# Nanobody mutations at the surface of Unc-45 myosin chaperone A

The target is rodent Unc-45 myosin chaperone A.

Target sequence: MTASSAEQLRKEGNELFKCGDYEGALTAYTQALDLGATPQDRAVLHRNRAACHLKLEEYEKAETEASKAVLTLETGVPSPTSV

Starting nanobody, numbered sequentially along its chain: QVQLQESGGGLVQAGGSLRLSCAASGGILLIFRMAWFRQAPGKAREFAAGIRWGDGGTDYEDSVKGRFTISRDNAKNTMYLQMNSLKPEDTAVYYCAAQVFVGDDDKPDPDDFLYWGKGTQVTVSS

The two are predicted to dock like this:
């Protein structure tokens, strides 16, 4: 079976999140990230992974994912930003 | 963890103005959007206004458009709600909330907001 698009996987993850299946949501968001979304879409995926980790009381992982969301936007912006 | 502290509520006559503040502290990088929700007596908590933390994009519930203005001060990590032309129907407890999760809905869903302030009372007398 062909894999669903990154947007469909994000929507699936959102449905799982709202049903309280945070580990299932993490899997869906990870699969969406593997499909190579735009920087803006990847930033949303990292943010939603952070929300999953917050619900799972995994605060350090949540902050790590939030940092990735911010970093993703910096590297995807056409400007001379250094690390 | 994000902590939110509201201030600026009070009693005001119809037609008057108030400015609410919400100071955010803690894990600021977690915040995608900050918003004001309000809960009138006997009603559900409802979205009033929100501002995306990254790009400053704003969104308003239809009943407050043109009367309320949301803004932020990035240096202070503080969100503001300027409320003009207040009506008795605006009487409510106003809650500051922070969203991490980005859902599919056009209107912000309270279930998507993981951090909440304790609320500040706004009372508009006729």
């Amino acid at each position: 079976m062909t894999a669903s698009s990154a947007e469909q996987l994000r929507k699936e993850g959102n449905e799982l999140f709202k049903c309280g299946d945070y580990e299932g949501a993490l899997t869906a968001y990870t699969q969406a990230l593997d499909l190579g979304a735009t920087p803006q879409d990847r930033a949303v995926l990292h943010r939603n992974r952070a929300a999953c980790h917050l619900k799972l009381e995994e605060y350090e992982k949540a902050e790590t994912e939030a940092s990735k969301a911010v970093l993703t936007l910096e590297t995807g912006v056409p400007s001379p930003t250094s690390v | 963890q994000v902590q939110l502290q509201e201030s600026g509520g009070g009693l005001v006559q119809a037609g008057g103005s108030l400015r609410l503040s919400c100071a955010a502290s803690g894990g600021i990088l977690l915040i995608f959007r900050m918003a004001w929700f309000r809960q009138a007596p006997g009603k559900a908590r409802e979205f009033a206004a929100g501002i995306r933390w990254g790009d400053g994009g704003t969104d308003y519930e239809d009943s407050v458009k043109g009367r309320f203005t949301i803004s932020r001060d990035n240096a202070k990590n503080t969100m503001y709600l300027q409320m003009n032309s207040l009506k008795p129907e605006d009487t409510a407890v106003y809650y500051c909330a922070a969203q991490v999760f980005v859902g599919d809905d056009d209107k912000p869903d309270p279930d998507d907001f993981l951090y909440w302030g304790k609320g500040t009372q706004v009372t508009v007398s006729s």

All structures and effects on binding described here are computed, and none is measured.

## The flanks of CDR3 and position 30 of CDR1

The binder's Gly103, in CDR3, only grazes the target's Arg10 and Asn14. What happens with the mutation Gly103 to Tyr?

Prediction: Binding is reduced relative to the parent, the best design so far, which here is the starting nanobody. The candidate has no reliable docked structure. A large ring may crowd this part of the loop or restrict its backbone.

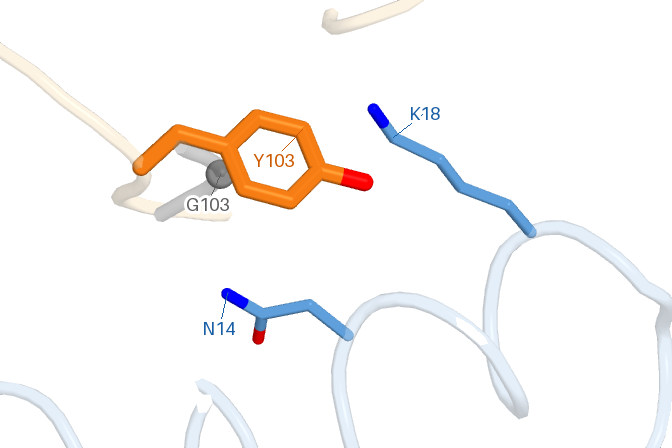
Gly103 to Tyr near the target's Asn14 and Lys18, with the old side chain gray, the new one orange and target residues blue. Each close-up shows one of several predicted models, with close polar atoms joined by dashes; the description keeps to bonds found in a majority of the models.

In CDR1, Leu30 forms a backbone hydrogen bond to the target's Arg47 and rests against its Ala62. How does Leu30 to Tyr fare?

Prediction: Computed binding is reduced, and the parent stays. The placement of this candidate is uncertain, so its contacts cannot be read. A rigid ring with a polar tip may fit this spot less well than leucine.

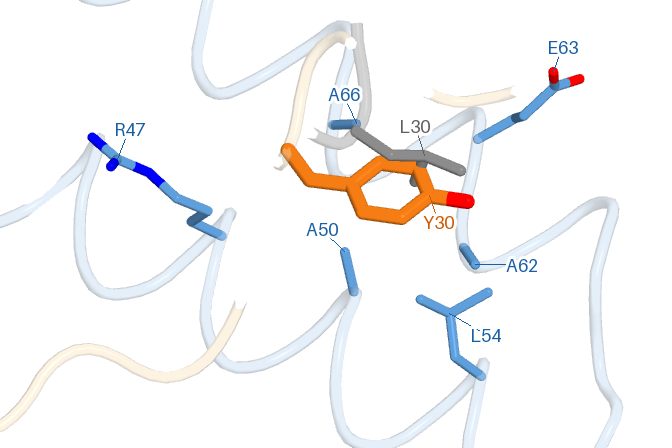
Leu30 to Tyr among the target's Arg47, Leu54, Ala62, Glu63 and Ala66.

Return to the binder's Gly103, at the fringe of the target's Arg10 and Asn14. What does the flexible, polar side chain of Gly103 to Gln do?

Prediction: This mutation also leaves predicted binding reduced, with no dependable binding mode. Glutamine and tyrosine differ in chemistry but both reach well beyond the backbone, which suggests that size is the difficulty.

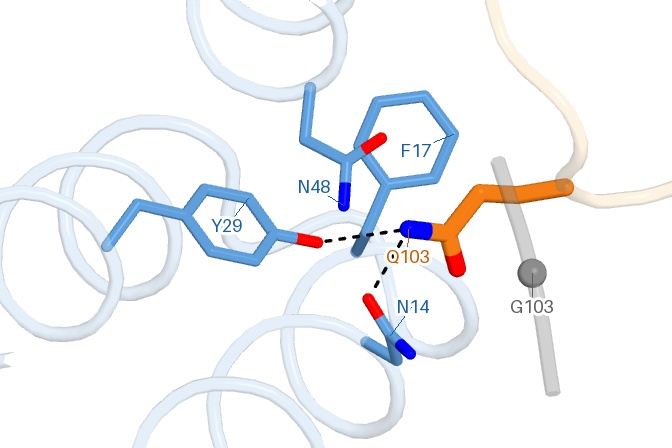
Gly103 to Gln with the target's Asn14, Phe17, Tyr29 and Asn48.

Near the end of CDR3, Leu114 brushes the target's Leu54 and Lys55. What follows from shortening it, Leu114 to Ala?

Prediction: Binding is improved, and this candidate becomes the parent. Ala114 has no persistent contact with the target, so the benefit is probably indirect. Removing bulk may let the loops settle more comfortably, although the contacts at this position do not establish that.

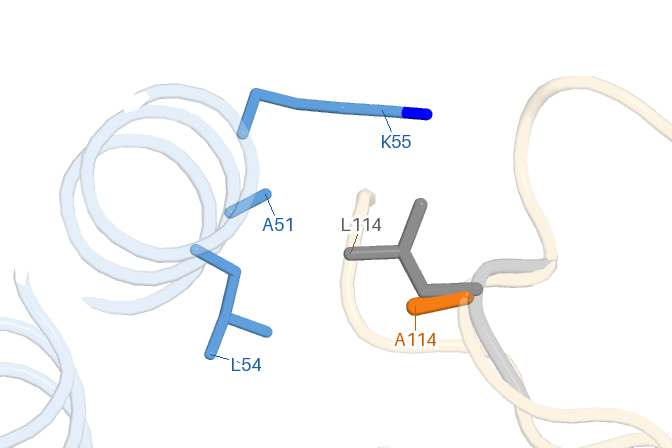
Leu114 to Ala beside the target's Ala51, Leu54 and Lys55.

In the new parent, Leu30 keeps its backbone bond to the target's Arg47 and nestles among target residues Leu54, Ala62, Glu63 and Ala66. How does that patch respond to Leu30 to Phe?

Prediction: Modelled binding is reduced. Phe30 retains the same partners, and the binder's Gln1 gains a hydrogen bond to the target's Tyr59. However, Leu29 loses its backbone bond to the target's Arg47, and Phe101 leaves the target's Ala51. The ring seems to fit only by disturbing other contacts.

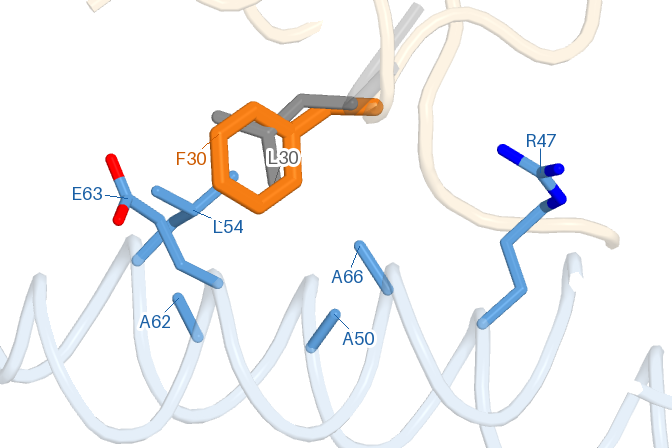
Leu30 to Phe with the target's Arg47, Ala50, Leu54, Ala62, Glu63 and Ala66.

## Hydrophobic and charged contacts across the loops

The binder's Leu29 hydrogen bonds through its backbone to the target's Arg47, while Asp112 in CDR3 forms a salt bridge with the target's Lys18. What if Leu29 to Tyr is combined with Asp112 to Tyr?

Prediction: Together they leave predicted binding reduced. The binder's Tyr29 lies against the target's Val70 and Tyr112 against its Lys18, so packing replaces the hydrogen bond and salt bridge. Leu30 slips off the target's Leu54 and Ala62, Phe101 loses its contact with Lys18, and Asp104 approaches the target's like-charged Glu15. The exchange looks unfavorable, but neither mutation can be singled out.

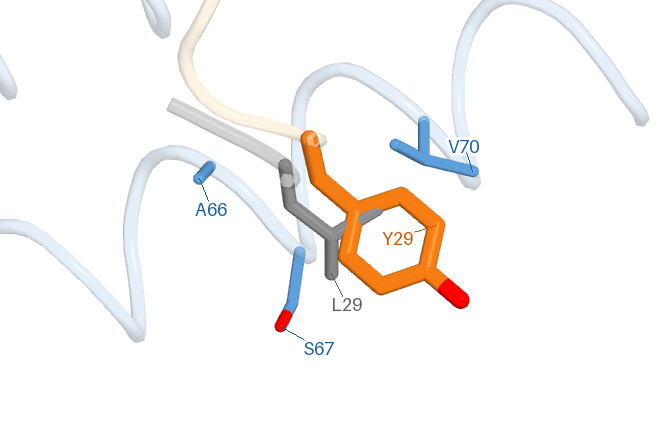
Leu29 to Tyr beside the target's Ala66, Ser67 and Val70.

Phe101, in CDR3, is surrounded by the target's Asn14, Phe17, Lys18, Asn48 and Ala51. What is the effect of Phe101 to Met?

Prediction: Binding is greatly reduced, and no trustworthy arrangement of the complex emerges. Methionine is hydrophobic but narrow and flexible. This pocket probably calls for the broad, flat shape of phenylalanine as well as its nonpolar character.

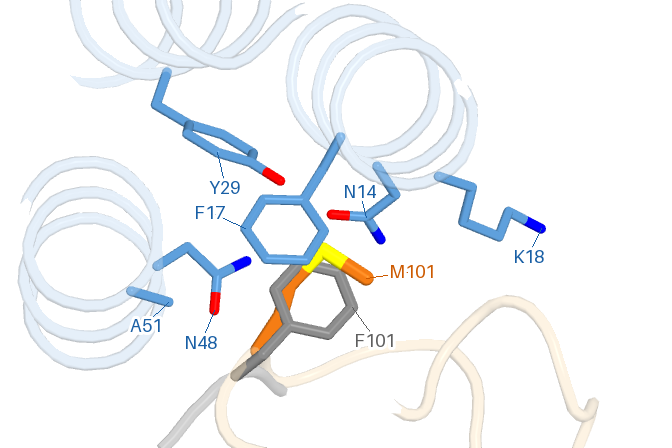
Phe101 to Met among the target's Asn14, Phe17, Lys18, Tyr29, Asn48 and Ala51.

Phe32 in CDR1 leans on the target's Arg47, and Gly103 sits just within reach of its Asn14. What comes of Phe32 to Tyr together with Gly103 to Ser?

Prediction: Computed binding is greatly improved, and both mutations pass into the new parent. Tyr32 still leans on Arg47, while Ser103 lightly touches the target's Asn14 and Lys18. Such similar contacts do not explain the gain. Tyrosine may suit the arginine better, or a small serine may steady the loop, but the credit belongs to the pair.

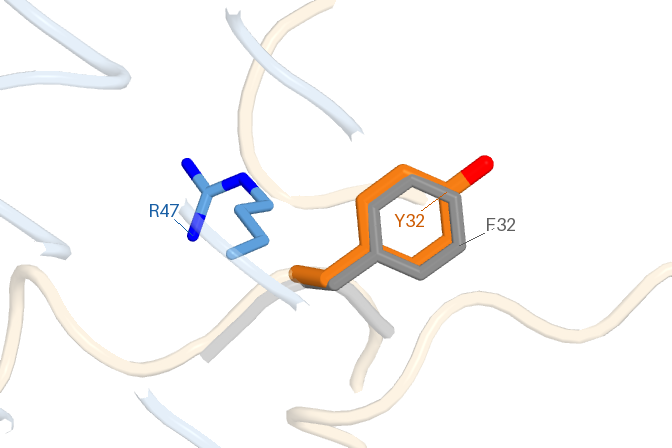
Phe32 to Tyr next to the target's Arg47.

The binder's Asp104 makes a salt bridge with the target's Arg10 and a hydrogen bond to its Asn14, and Asp112 pairs with its Lys18. What happens with Asp104 to Ile plus Asp112 to Ala?

Prediction: Binding is sharply reduced, and the candidate cannot be placed with confidence. Neither replacement can pair with a positive charge. Losing that complementarity is a likely cause, though the share of each mutation is unknown.

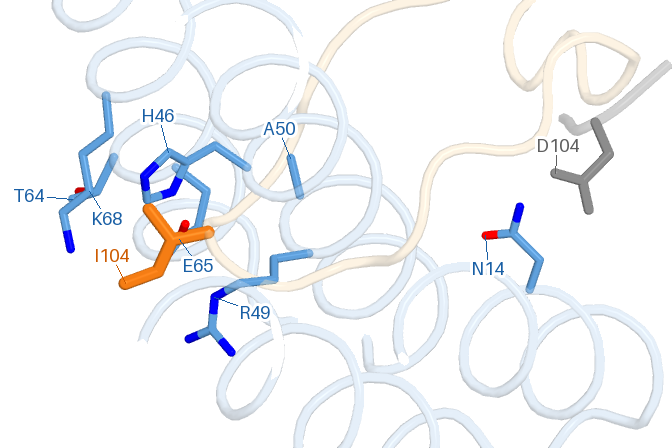
Asp104 to Ile, overlaid on the parent's pose, with target residues including Asn14, His46, Arg49 and Lys68.

Ile31 in CDR1 has only a glancing contact with the target's Arg47. Where does Ile31 to Ser lead?

Prediction: It leaves modelled binding greatly reduced. Ser31 meets Arg47 just as lightly, but the binder's Leu29 loses its packing on the target's Ser67, and Leu30 its packing on Glu63. Isoleucine may support the shape of CDR1, holding its neighbors in place while contributing little direct contact.

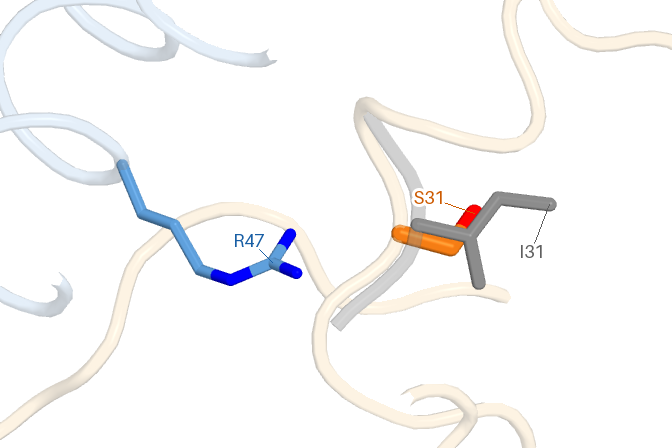
Ile31 to Ser near the target's Arg47.

Leu30 sits in the target's patch around Leu54 and Ala62 with its backbone bonded to Arg47, and the binder's Asp109 forms a salt bridge with the target's Lys18. How do Leu30 to Ile and Asp109 to Gly fare together?

Prediction: Binding is much reduced, with no reliable model of the complex. One mutation moves a side-chain branch closer to the backbone, and the other removes a charge and adds flexibility. This candidate cannot separate their effects.

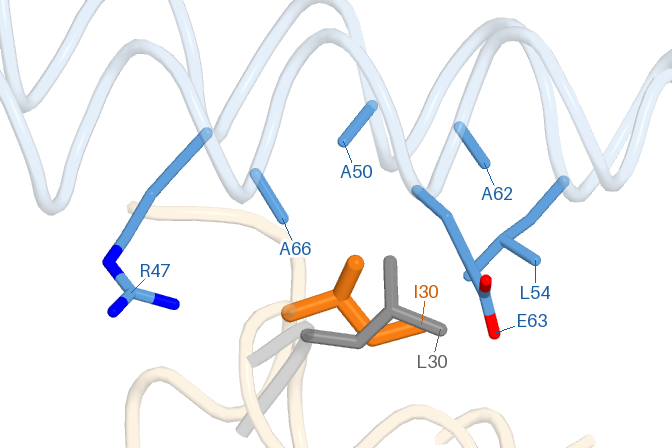
Leu30 to Ile facing the target's Arg47, Leu54, Ala62 and Ala66.

## The surfaces around the target's Phe17, Asn14 and Arg47

Phe101 occupies the pocket beside the target's Phe17, and Tyr115 in CDR3 rests on the target's Leu54. What results from Phe101 to Tyr with Tyr115 to Trp?

Prediction: Although both positions remain aromatic, predicted binding is greatly reduced. Tyr101 hydrogen bonds to the target's Asn14 and keeps its packing on Phe17, Asn48 and Ala51, but not Lys18. Trp115 stays on Leu54. The hydroxyl may be awkward in the pocket, or the larger ring awkward at 115, and the contacts do not decide between these.

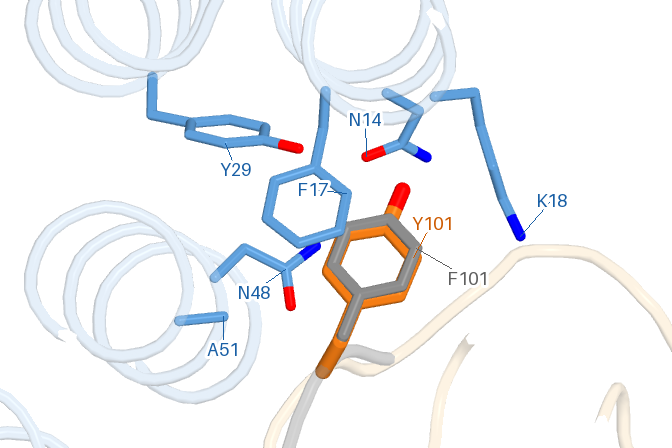
Phe101 to Tyr among the target's Asn14, Phe17, Lys18, Asn48 and Ala51.

Take the same binder residues, Phe101 in its pocket and Tyr115 on the target's Leu54. What about Phe101 to Val with Tyr115 to Phe?

Prediction: Again, computed binding is strongly reduced, and this time the docking is uncertain. Valine would leave much of the pocket empty, which fits the methionine result, but the missing hydroxyl at 115 may also contribute.

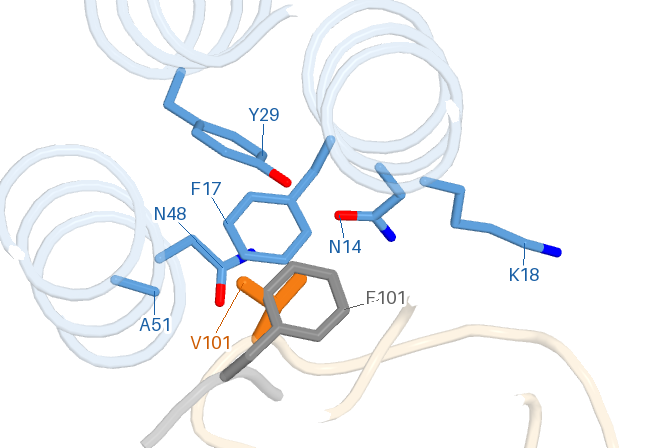
Phe101 to Val with the target's Asn14, Phe17, Tyr29, Asn48 and Ala51.

The parent's Tyr32 lies against the target's Arg47. What does Tyr32 to Ser, which keeps a hydroxyl and removes the ring, do to binding?

Prediction: Binding is greatly reduced. Ser32 scarcely reaches Arg47, and the binder's Leu29 comes away from the target's Ser67. Aromatic rings pack well against arginine, and since both phenylalanine and tyrosine make this contact, the ring is probably what serine lacks.

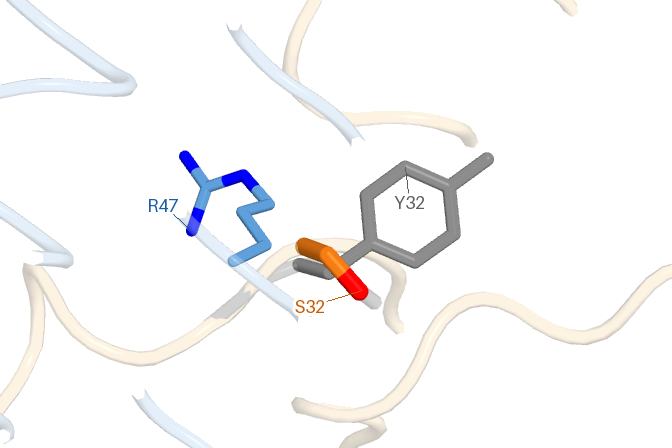
Tyr32 to Ser beside the target's Arg47.

The binder's Asp104 has its salt bridge to the target's Arg10 and its hydrogen bond to Asn14. How does Asp104 to Asn, similar in shape but neutral, compare?

Prediction: Modelled binding is reduced. Asn104 hydrogen bonds to both residues and packs against Asn14, but it cannot form the salt bridge. With the partners preserved, this mutation suggests that the negative charge itself is valuable.

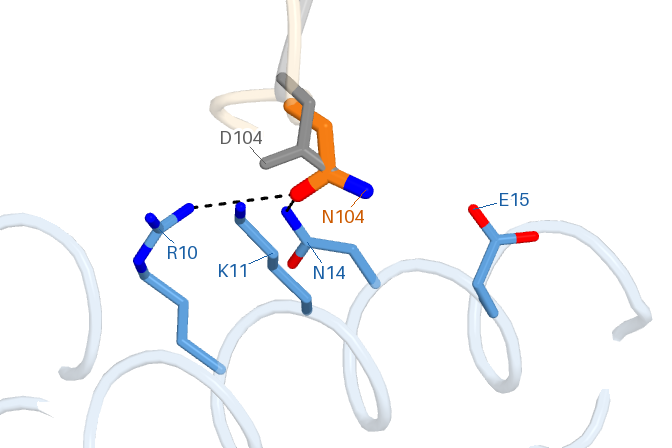
Asp104 to Asn with the target's Arg10, Lys11, Asn14 and Glu15.

Both Phe101 and Asp104 touch the target's Asn14, the first from within the pocket and the second while pairing with the target's Arg10. What follows from Phe101 to Asn plus Asp104 to Pro?

Prediction: The pair leaves predicted binding greatly reduced, without a credible docked structure. Asparagine puts a small polar group where a ring was, while proline removes the charge and constrains the backbone. Either could be responsible.

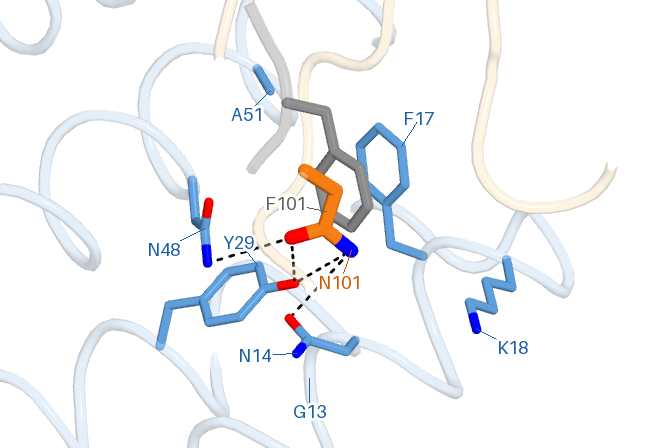
Phe101 to Asn among target residues including Gly13, Asn14, Phe17, Lys18 and Asn48.

Leu30 bonds through its backbone to the target's Arg47 and packs against its Leu54, Ala62, Glu63 and Ala66. What does Leu30 to Ile do by itself?

Prediction: Binding is greatly reduced. Ile30 keeps the backbone bond and most of the packing, exchanging the target's Glu63 for Ala50. That modest shift hardly explains the loss, but alongside the aromatic replacements it suggests a preference for leucine's exact shape. It also means the earlier pairing with Asp109 to Gly says little about Asp109.

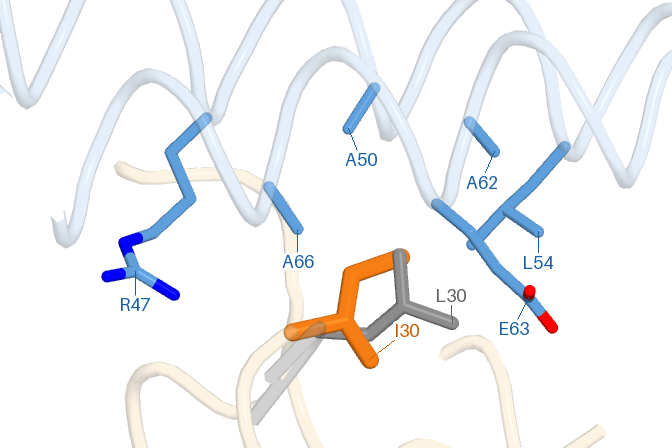
Leu30 to Ile with the target's Arg47, Ala50, Leu54, Ala62, Glu63 and Ala66.

The binder's Phe101 contacts the target's Asn14, Phe17, Lys18, Asn48 and Ala51. How does the pocket respond to a larger ring, Phe101 to Trp?

Prediction: Computed binding is reduced, though less than with methionine. Trp101 keeps all those partners and adds a hydrogen bond to the target's Tyr29, but the binder's Asp109 and Asp112 lose their salt bridges to Lys18. The extra bulk may fill the pocket at the expense of the charge pairs beside it.

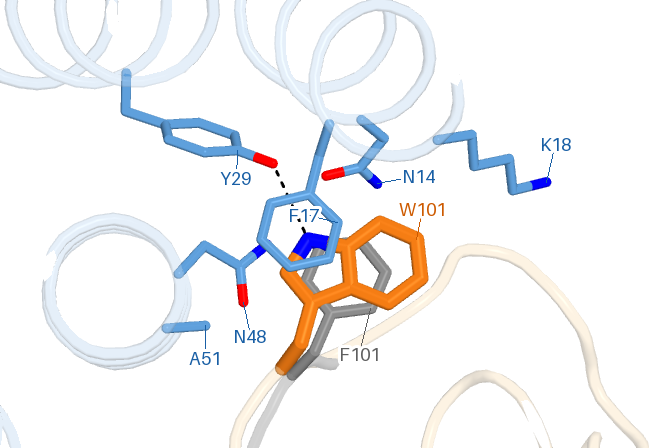
Phe101 to Trp among the target's Asn14, Phe17, Lys18, Tyr29, Asn48 and Ala51.

Ile31 skims the target's Arg47, while Phe101 fills the pocket by its Phe17. What happens with Ile31 to Leu and Phe101 to Ile?

Prediction: Binding is greatly reduced, and the nanobody shifts on the target. Leu31 packs against the target's Arg47, Ala50 and Leu54, but Ile101 has no lasting contact. The binder's Ile28 gains the target's Glu63 and Ala66, and Val102 gains Asn14. Meanwhile Leu29 loses its hold on Arg47 and Ser67, and Leu30 leaves Ala62. The new packing apparently cannot make up for the vacated pocket and lost CDR1 contacts, although neither mutation is tested alone.

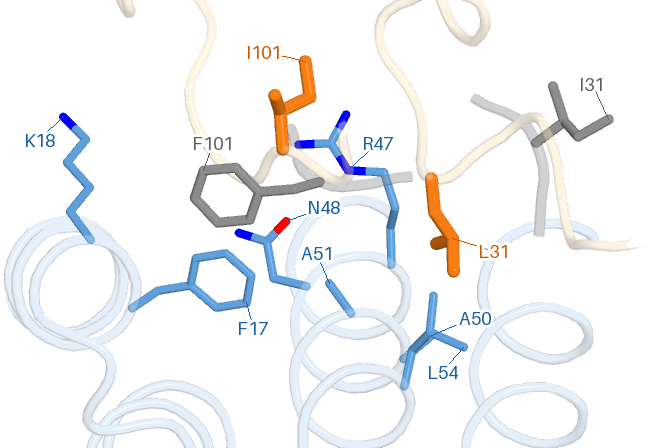
Ile31 to Leu and Phe101 to Ile with the target's Phe17, Lys18, Arg47, Asn48, Ala50, Ala51 and Leu54.

## What the target wants from a binder

The best design carries Phe32 to Tyr, Gly103 to Ser and Leu114 to Ala. Its predicted binding is greatly improved over the starting nanobody, and its interface is modelled with confidence.

Final sequence: QVQLQESGGGLVQAGGSLRLSCAASGGILLIYRMAWFRQAPGKAREFAAGIRWGDGGTDYEDSVKGRFTISRDNAKNTMYLQMNSLKPEDTAVYYCAAQVFVSDDDKPDPDDFAYWGKGTQVTVSS

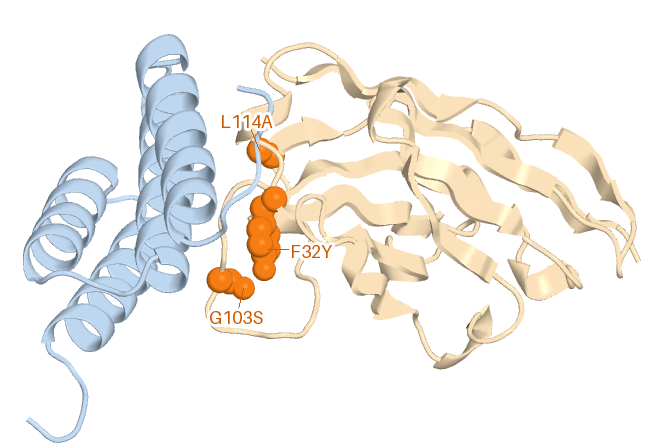
The final complex, with the target pale blue, the binder pale orange and side chains that differ from the start as orange spheres.

In CDR3, the predictions favor phenylalanine at 101, seated among the target's Asn14, Phe17, Lys18, Asn48 and Ala51. They also favor a negative charge at 104, facing the target's Arg10. The binder's Asp109 and Asp112 pair with the target's Lys18, though neither is tested alone. Val100 and Tyr115 cover the target's Leu54, and Val102 packs on its Val44 and Arg47 while bonding through the backbone to Asn48.

In CDR1, the predictions favor leucine at 30, isoleucine over serine at 31, and an aromatic ring at 32. The target's Arg47 is central here, meeting both that ring and the backbones of the binder's Leu29 and Leu30.

At the margins, small side chains are favored: alanine at 114, and serine at 103 in combination with Tyr32. The predictions argue against bulky residues at 103, reshaping the side chains at 30 or 101, and gaining new contacts at the cost of existing salt bridges and backbone hydrogen bonds.